# Side-chain replacements in a nanobody against a Trm112 family protein

The starting design was a nanobody that had no reliable modelled position on its target, a Trm112 family protein from a Verrucomicrobiota bacterium. All structures and outcomes here are unverified predictions, computed rather than measured.

Target sequence: MEETLLELLCAPLSHAALRMASSTELRQINSRIQQRLIRNRDGSILDIELDGSLLCESEKTCYPIRDGLPVLVPGEAFDWPLTS

Starting nanobody: DVQLVESGGGLVQPGGSLRLSCAASGDTSGILAMGWYRQAPGKQRELVATIMGYGQTGYADSVKGRFTISRDNAKNTVYLQMNSLRPEDTAVYYCNAAAIRGRYDLEDYWGQGTLVTVSS

A model of the two together, with the target as the first chain:
Amino acid sequence: MEETLLELLCAPLSHAALRMASSTELRQINSRIQQRLIRNRDGSILDIELDGSLLCESEKTCYPIRDGLPVLVPGEAFDWPLTS
Amino acid sequence: DVQLVESGGGLVQPGGSLRLSCAASGDTSGILAMGWYRQAPGKQRELVATIMGYGQTGYADSVKGRFTISRDNAKNTVYLQMNSLRPEDTAVYYCNAAAIRGRYDLEDYWGQGTLVTVSS
Repeated sequence: MEETLLELLCAPLSHAALRMASSTELRQINSRIQQRLIRNRDGSILDIELDGSLLCESEKTCYPIRDGLPVLVPGEAFDWPLTS
Repeated sequence: DVQLVESGGGLVQPGGSLRLSCAASGDTSGILAMGWYRQAPGKQRELVATIMGYGQTGYADSVKGRFTISRDNAKNTVYLQMNSLRPEDTAVYYCNAAAIRGRYDLEDYWGQGTLVTVSS
């Protein structure tokens, strides 16, 4: 199976591997955004649905993709999956 | 659709340098990342380097410290500066763009390839 360009990308601080969130995961993320349930690490509550997201399994975080641009910035990360 | 046109390949001696270019045209909206793969004769194609729109880069271990990927955002062009070339770098180098097409679709676009030969 061929490597994708995204496989060389790492989370900005941990350098852990990233993958593209699945369509199911993105729909779940965007549903929670509409409910104002997602706060990024800078403390902002997300209120605009994402075009995609890069998920870090080991951090249990996501980094948003906005306007086709991945935002690999620590403060823009948010926890995923959500926990109580 | 995105069209990718590579240039800059050629014959070079070991220790030499080459700079590859990849110009993107067409519907370039939604490009998440661009980068380079290479395929040597009889080998599987392998990822070499990647760059994202905000300038984040990644490199295969085999080229770290020797190859540098860069992007001219105004020209939608990506460059691969290849220094300290070795015979094992001989391959056809392919430009690739990964573009999001709608919230749930990721598409790959490929250039035609440019041959790099490192030989005395």

Numbering runs sequentially along each chain, without an antibody scheme. Replacements were always in the nanobody, whose binding loops are CDR1, CDR2 and CDR3.

## Leucine at 98

With leucine in place of Ala98 in CDR3, the first candidate ranked level with the start. The longer side chain lay against Leu6 in a target helix, but this hydrophobic contact brought no clear gain, and the starting design was retained.

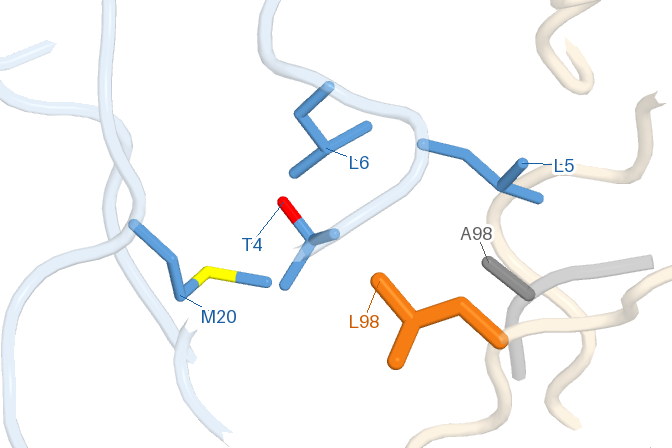
Leucine in place of Ala98 near target Leu5 and Leu6, with the old side chain gray, the new one orange and target residues blue. Each close-up shows one of several predicted models, with close polar atoms joined by dashes; the discussion ignores those that don't recur across predictions.

## Isoleucine at 33, aspartate at 55, leucine at 98

Isoleucine in place of Ala33 (CDR1), aspartate in place of Gly55 (CDR2) and leucine in place of Ala98 together ranked better, giving a new best design so far. Ile33 packed against target Leu5 and Leu6, Leu98 grazed Leu5, and Asp55 found no lasting partner. Covering these leucines plausibly helped, though neither Ile33 nor Asp55 was tested alone.

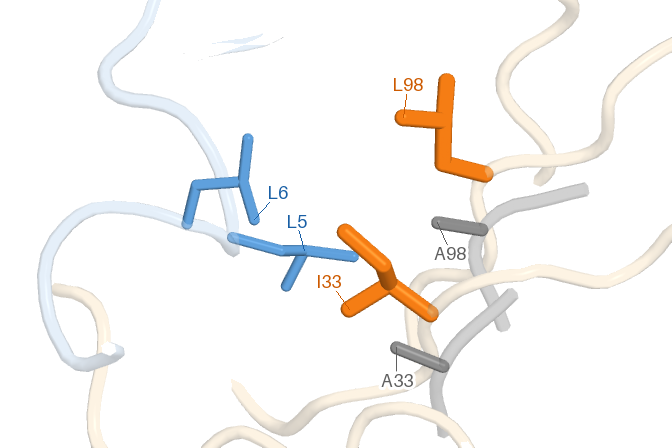
The replacements at 33 and 98 beside target Leu5 and Leu6.

## Phenylalanine at 53, glycine at 59, arginine at 104

This candidate carried phenylalanine in place of Gly53, glycine in place of Tyr59 and arginine in place of Tyr104, and scored far below the best design so far. It had no dependable pose. Gly53 and Tyr59 had only brushed the target, whereas Tyr104 in CDR3 had rested on target Ser23, Leu26 and Arg27. Charge repulsion from Arg27 is one possible cause.

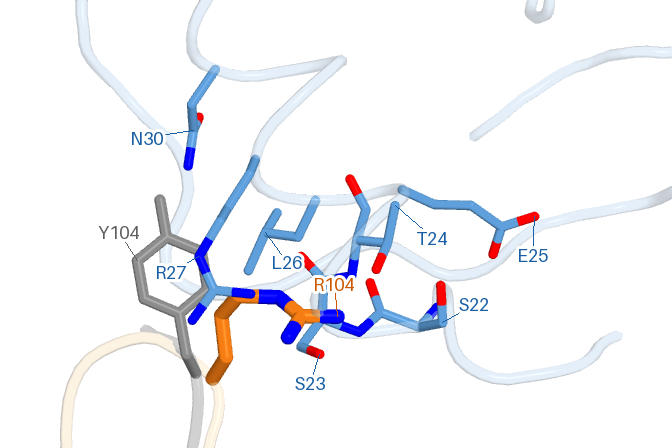
Arginine in place of Tyr104, laid onto the earlier pose near target Ser23, Leu26 and Arg27.

## Phenylalanine at 32, leucine at 33, tryptophan at 104

The predicted effect of phenylalanine in place of Leu32, leucine in place of Ile33 and tryptophan in place of Tyr104 was strongly negative. All three old residues had touched the target, Leu32 at its Met20, Ile65 and Pro70. The replacements stayed hydrophobic, yet the pose became uncertain, suggesting that shape mattered too.

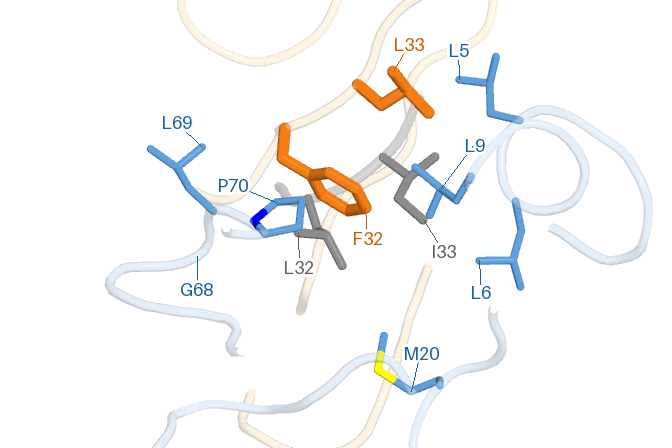
The replacements at 32 and 33 near target Leu5, Leu6, Met20 and Pro70.

## Valine at 52, methionine at 97

Valine in place of Met52 (CDR2) with methionine in place of Ala97 (CDR3) ranked much worse, and no placement was reliable. Met52 had reached target Leu6, Leu9, Leu54, Pro70 and Leu72, while Ala97 had just skimmed Leu5. In that arrangement, the shorter valine may have left a hydrophobic patch uncovered.

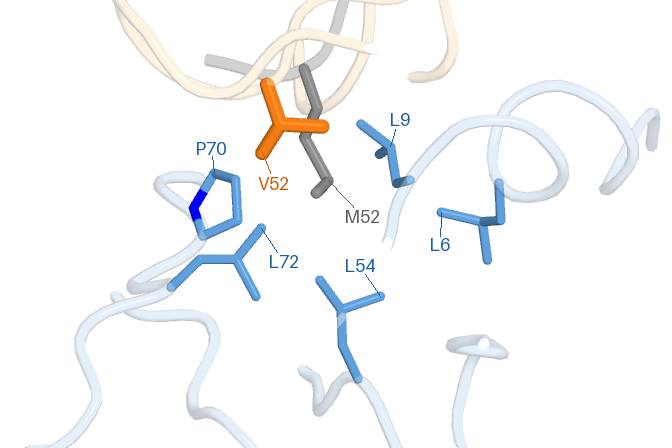
Valine in place of Met52 near target Leu6, Leu9, Leu54, Pro70 and Leu72.

## Valine at 32, lysine at 57, histidine at 104

A candidate with valine in place of Leu32, lysine in place of Thr57 and histidine in place of Tyr104 scored about the same and was not adopted. Val32 met target Gly68 instead of Met20, Ile65 and Pro70. His104 kept target Ser23 and Arg27, and Lys57 stayed peripheral. The nanobody's Ile100 picked up target Met20, perhaps offsetting losses that included a hydrogen bond from framework Tyr37 to the backbone of target Glu3.

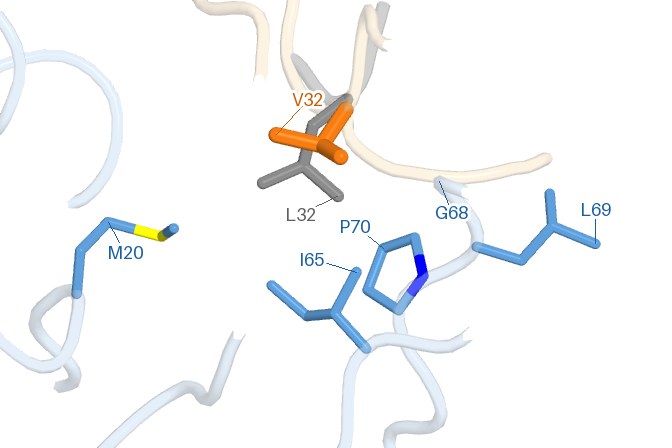
Valine in place of Leu32 near target Met20, Ile65, Gly68 and Pro70.

## Tyrosine at 35, aspartate at 96, asparagine at 98

Tyrosine in place of Gly35, aspartate in place of Asn96 and asparagine in place of Leu98 had a large negative predicted effect. All three positions had bordered target Leu5, and the candidate lacked a clear pose. Bulk, charge or polarity beside that leucine could each have been responsible.

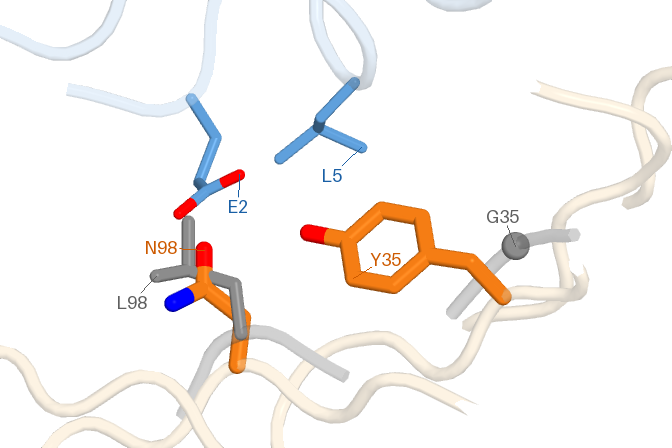
The replacements at 35 and 98 near target Glu2 and Leu5.

## Glutamate at 57, leucine at 58, leucine at 100

With glutamate in place of Thr57, leucine in place of Gly58 and leucine in place of Ile100, the candidate ranked far worse. Thr57 and Gly58 had lightly touched target Leu8 and Leu9, and Ile100 had leaned on target Ile65. No trustworthy pose remained, and the old contacts did not single out a cause.

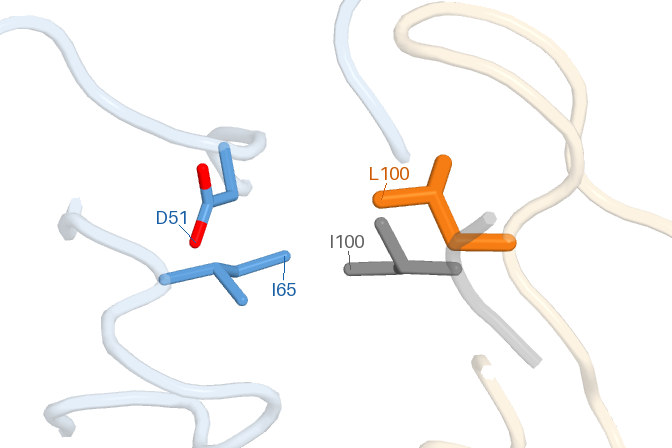
Leucine in place of Ile100 near target Asp51 and Ile65.

## Isoleucine at 28, methionine at 97, methionine at 104

Isoleucine in place of Thr28, methionine in place of Ala97 and methionine in place of Tyr104 scored above the best design so far, and all were carried forward. Ile28 made no stable contact, Met97 skimmed target Leu5, and Met104 settled on target Ser22 and Ser23.

The pose also shifted. The nanobody's Ile31 formed a backbone-to-backbone hydrogen bond with target Gly68, Leu32 traded target Met20 and Ile65 for Leu9, and Ile33 gained Leu8 while losing Leu6. This reseating of CDR1 may explain the gain, which cannot be assigned to one replacement.

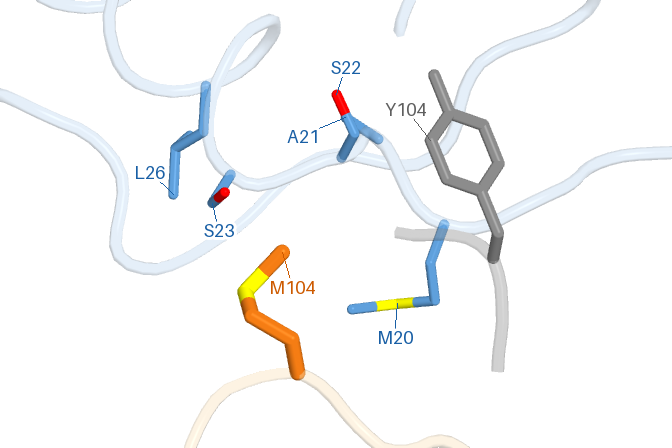
Methionine in place of Tyr104 near target Ser22, Ser23 and Leu26, with the old nanobody laid onto the new pose.

## Aspartate at 29, tryptophan at 33, leucine at 34

Combining aspartate in place of Ser29, tryptophan in place of Ile33 and leucine in place of Met34, all in CDR1, ranked much worse. The model could no longer place the nanobody with confidence. Ser29 and Met34 had been marginal contacts, but Ile33 had nestled among target Leu5, Leu8 and Leu9, where tryptophan may have fitted poorly.

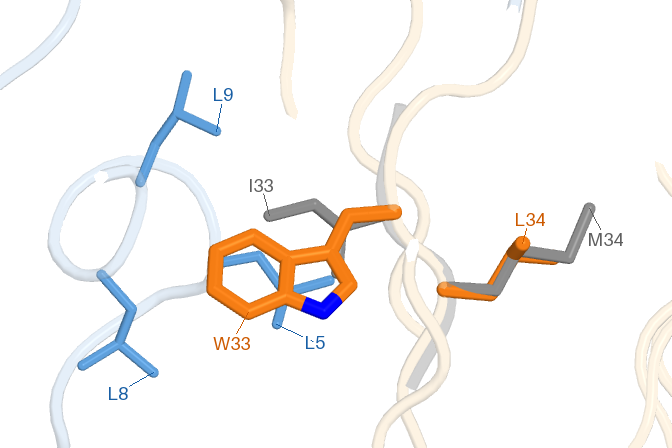
The replacements at 33 and 34 beside target Leu5, Leu8 and Leu9.

## Tyrosine at 29, phenylalanine at 33, glycine at 96

For tyrosine in place of Ser29, phenylalanine in place of Ile33 and glycine in place of Asn96, the predicted effect was strongly negative. The pose was again uncertain. Glycine removed a side chain that had rested on target Leu5, and phenylalanine put a rigid ring by the same leucine, so either could have contributed.

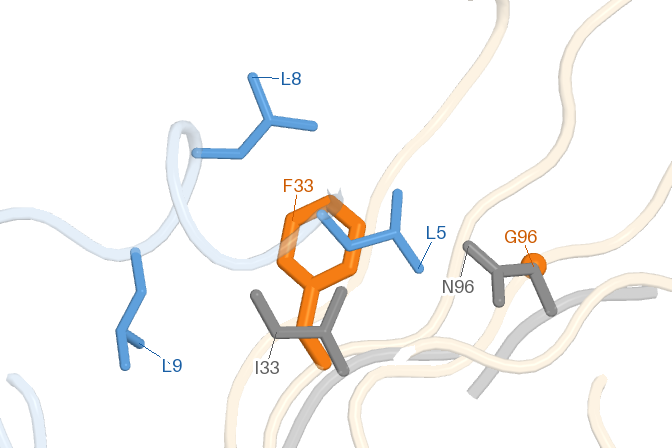
The replacements at 33 and 96 beside target Leu5, Leu8 and Leu9.

## Valine at 52

On its own, valine in place of Met52 ranked better and was kept. In the shifted pose, Met52 had packed only against target Leu72, which valine merely brushed, so contacts did not explain the gain. Both halves of the earlier, poorly ranked Val52 and Met97 pair were now in the best design so far. A replacement's value evidently depended on its surroundings.

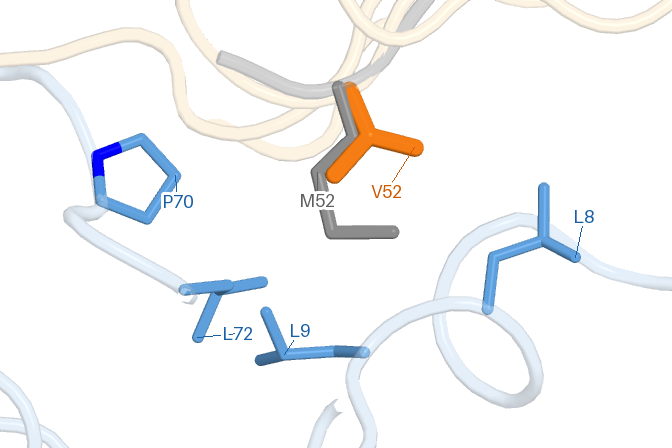
Valine in place of Met52 near target Leu9, Pro70 and Leu72.

## Isoleucine at 54, proline at 108

Isoleucine in place of Tyr54 (CDR2) and proline in place of Asp108 (CDR3) had a positive predicted effect, and both were adopted. Ile54 preserved the contact with target Leu69, Pro108 gave up a faint one with target Leu5, and framework Leu47 gained target Glu3. Proline may have stiffened the loop or usefully removed a negative charge near the target's acidic N-terminus, but the two replacements were not separated.

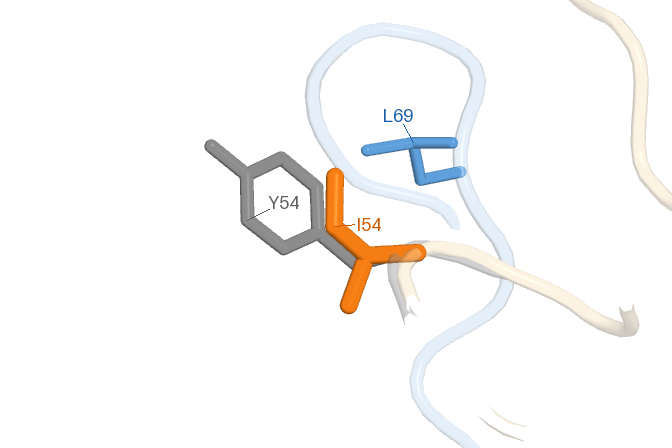
Isoleucine in place of Tyr54 beside target Leu69.

## Phenylalanine at 100

Phenylalanine in place of Ile100 scored far below the best design so far. The ring kept target Met20 and added Ile65 and Gly68. However, Tyr37 lost its hydrogen bond to target Glu3, Leu47 left that same residue, and Leu98 left target Leu9. The larger side chain apparently gained local contact at the expense of the wider fit.

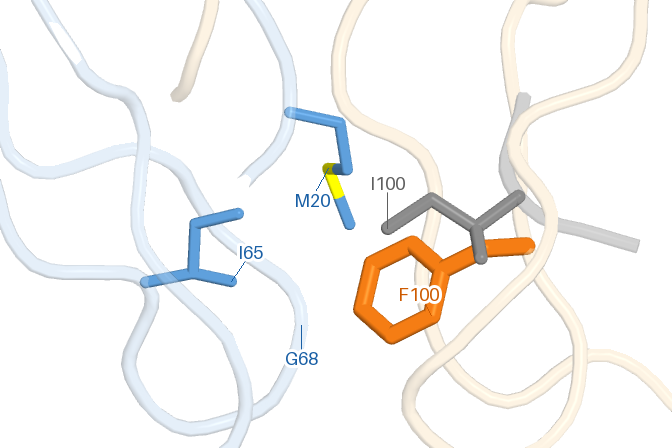
Phenylalanine in place of Ile100 near target Met20, Ile65 and Gly68.

## Phenylalanine at 33

Tested alone, phenylalanine in place of Ile33 ranked far worse. It still touched target Leu5, Leu8 and Leu9, and new contacts appeared from Met104 to target Leu26 and from Pro108 to target Glu2. Yet the Tyr37 hydrogen bond and the Leu47 contact with target Glu3 disappeared, suggesting that the ring nudged the framework out of position.

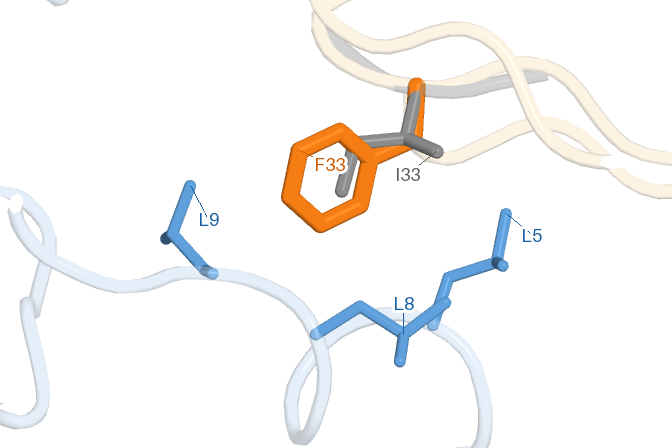
Phenylalanine in place of Ile33 among target Leu5, Leu8 and Leu9.

## Phenylalanine at 31, valine at 33, threonine at 104

The candidate with phenylalanine in place of Ile31, valine in place of Ile33 and threonine in place of Met104 scored far lower. Val33 and Thr104 kept their predecessors' partners, but Phe31 lost the backbone hydrogen bond to target Gly68, and Leu98 left target Leu9. These losses may have outweighed new contacts with target Ser23, Leu26 and Ile65.

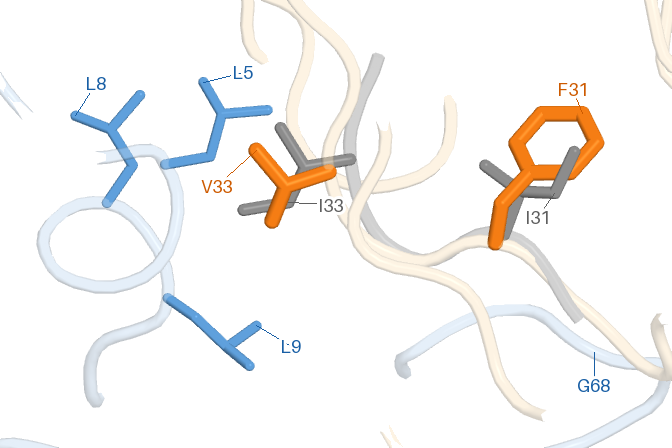
The replacements at 31 and 33 near target Leu5, Leu8, Leu9 and Gly68.

## Histidine at 31

Histidine in place of Ile31 had a large negative predicted effect by itself, leaving no reliable pose. Ile31 had bonded to target Gly68 through its backbone, which histidine could in principle also do. The result, like that with Phe31, suggests that the isoleucine side chain helped hold the backbone in position.

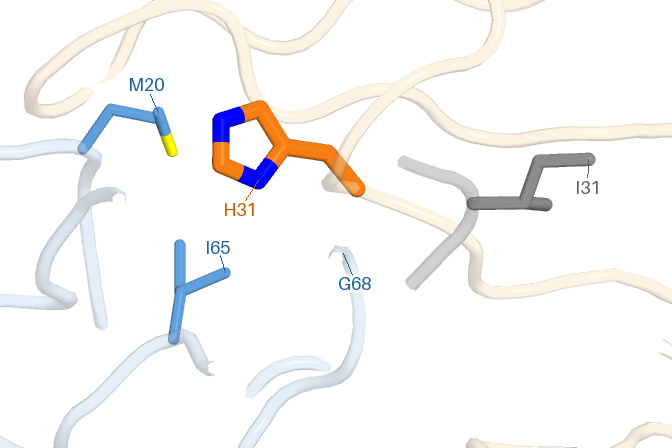
Histidine in place of Ile31, laid onto the earlier pose near target Met20, Ile65 and Gly68.

## The resulting design

The best design overall carried Ile28, Ile33, Val52, Ile54, Asp55, Met97, Leu98, Met104 and Pro108. It ranked far better than the start and had a confidently predicted interface.

Final nanobody: DVQLVESGGGLVQPGGSLRLSCAASGDISGILIMGWYRQAPGKQRELVATIVGIDQTGYADSVKGRFTISRDNAKNTVYLQMNSLRPEDTAVYYCNMLAIRGRMDLEPYWGQGTLVTVSS

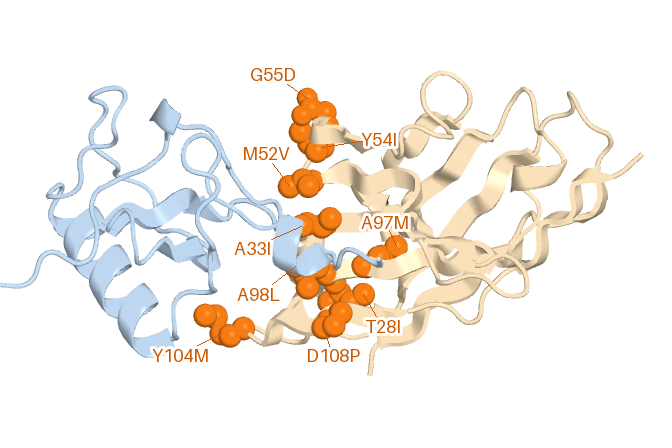
The whole final complex, with the target pale blue, the nanobody pale orange and side chains that differ from the start as orange spheres.

## What this target wants from a binder

The predictions favored aliphatic side chains over the target's N-terminal leucines: Ile33 on Leu5, Leu8 and Leu9, and Leu98 on Leu5, Leu6 and Leu9. The nanobody's Asn96 and Thr50 bordered this patch, and its Leu32 bridged target Leu9, Leu54 and Pro70.

Hydrogen bonds to the target's backbone flanked this core, from Ile31 to Gly68 and from Tyr37 to Glu3, with framework Arg45 and Leu47 against target Glu2 and Glu3. Medium-sized hydrophobic residues covered the remaining surface: Ile54 on target Leu69, Ile100 and Leu106 on target Met20, and Met104 on target Ser22.

The clearest thing to avoid was a ring in place of isoleucine at nanobody position 31, 33 or 100, since each single replacement of that kind ranked far worse. Overall, the predictions favored side chains that preserved the whole fit over bulkier ones that added contacts locally.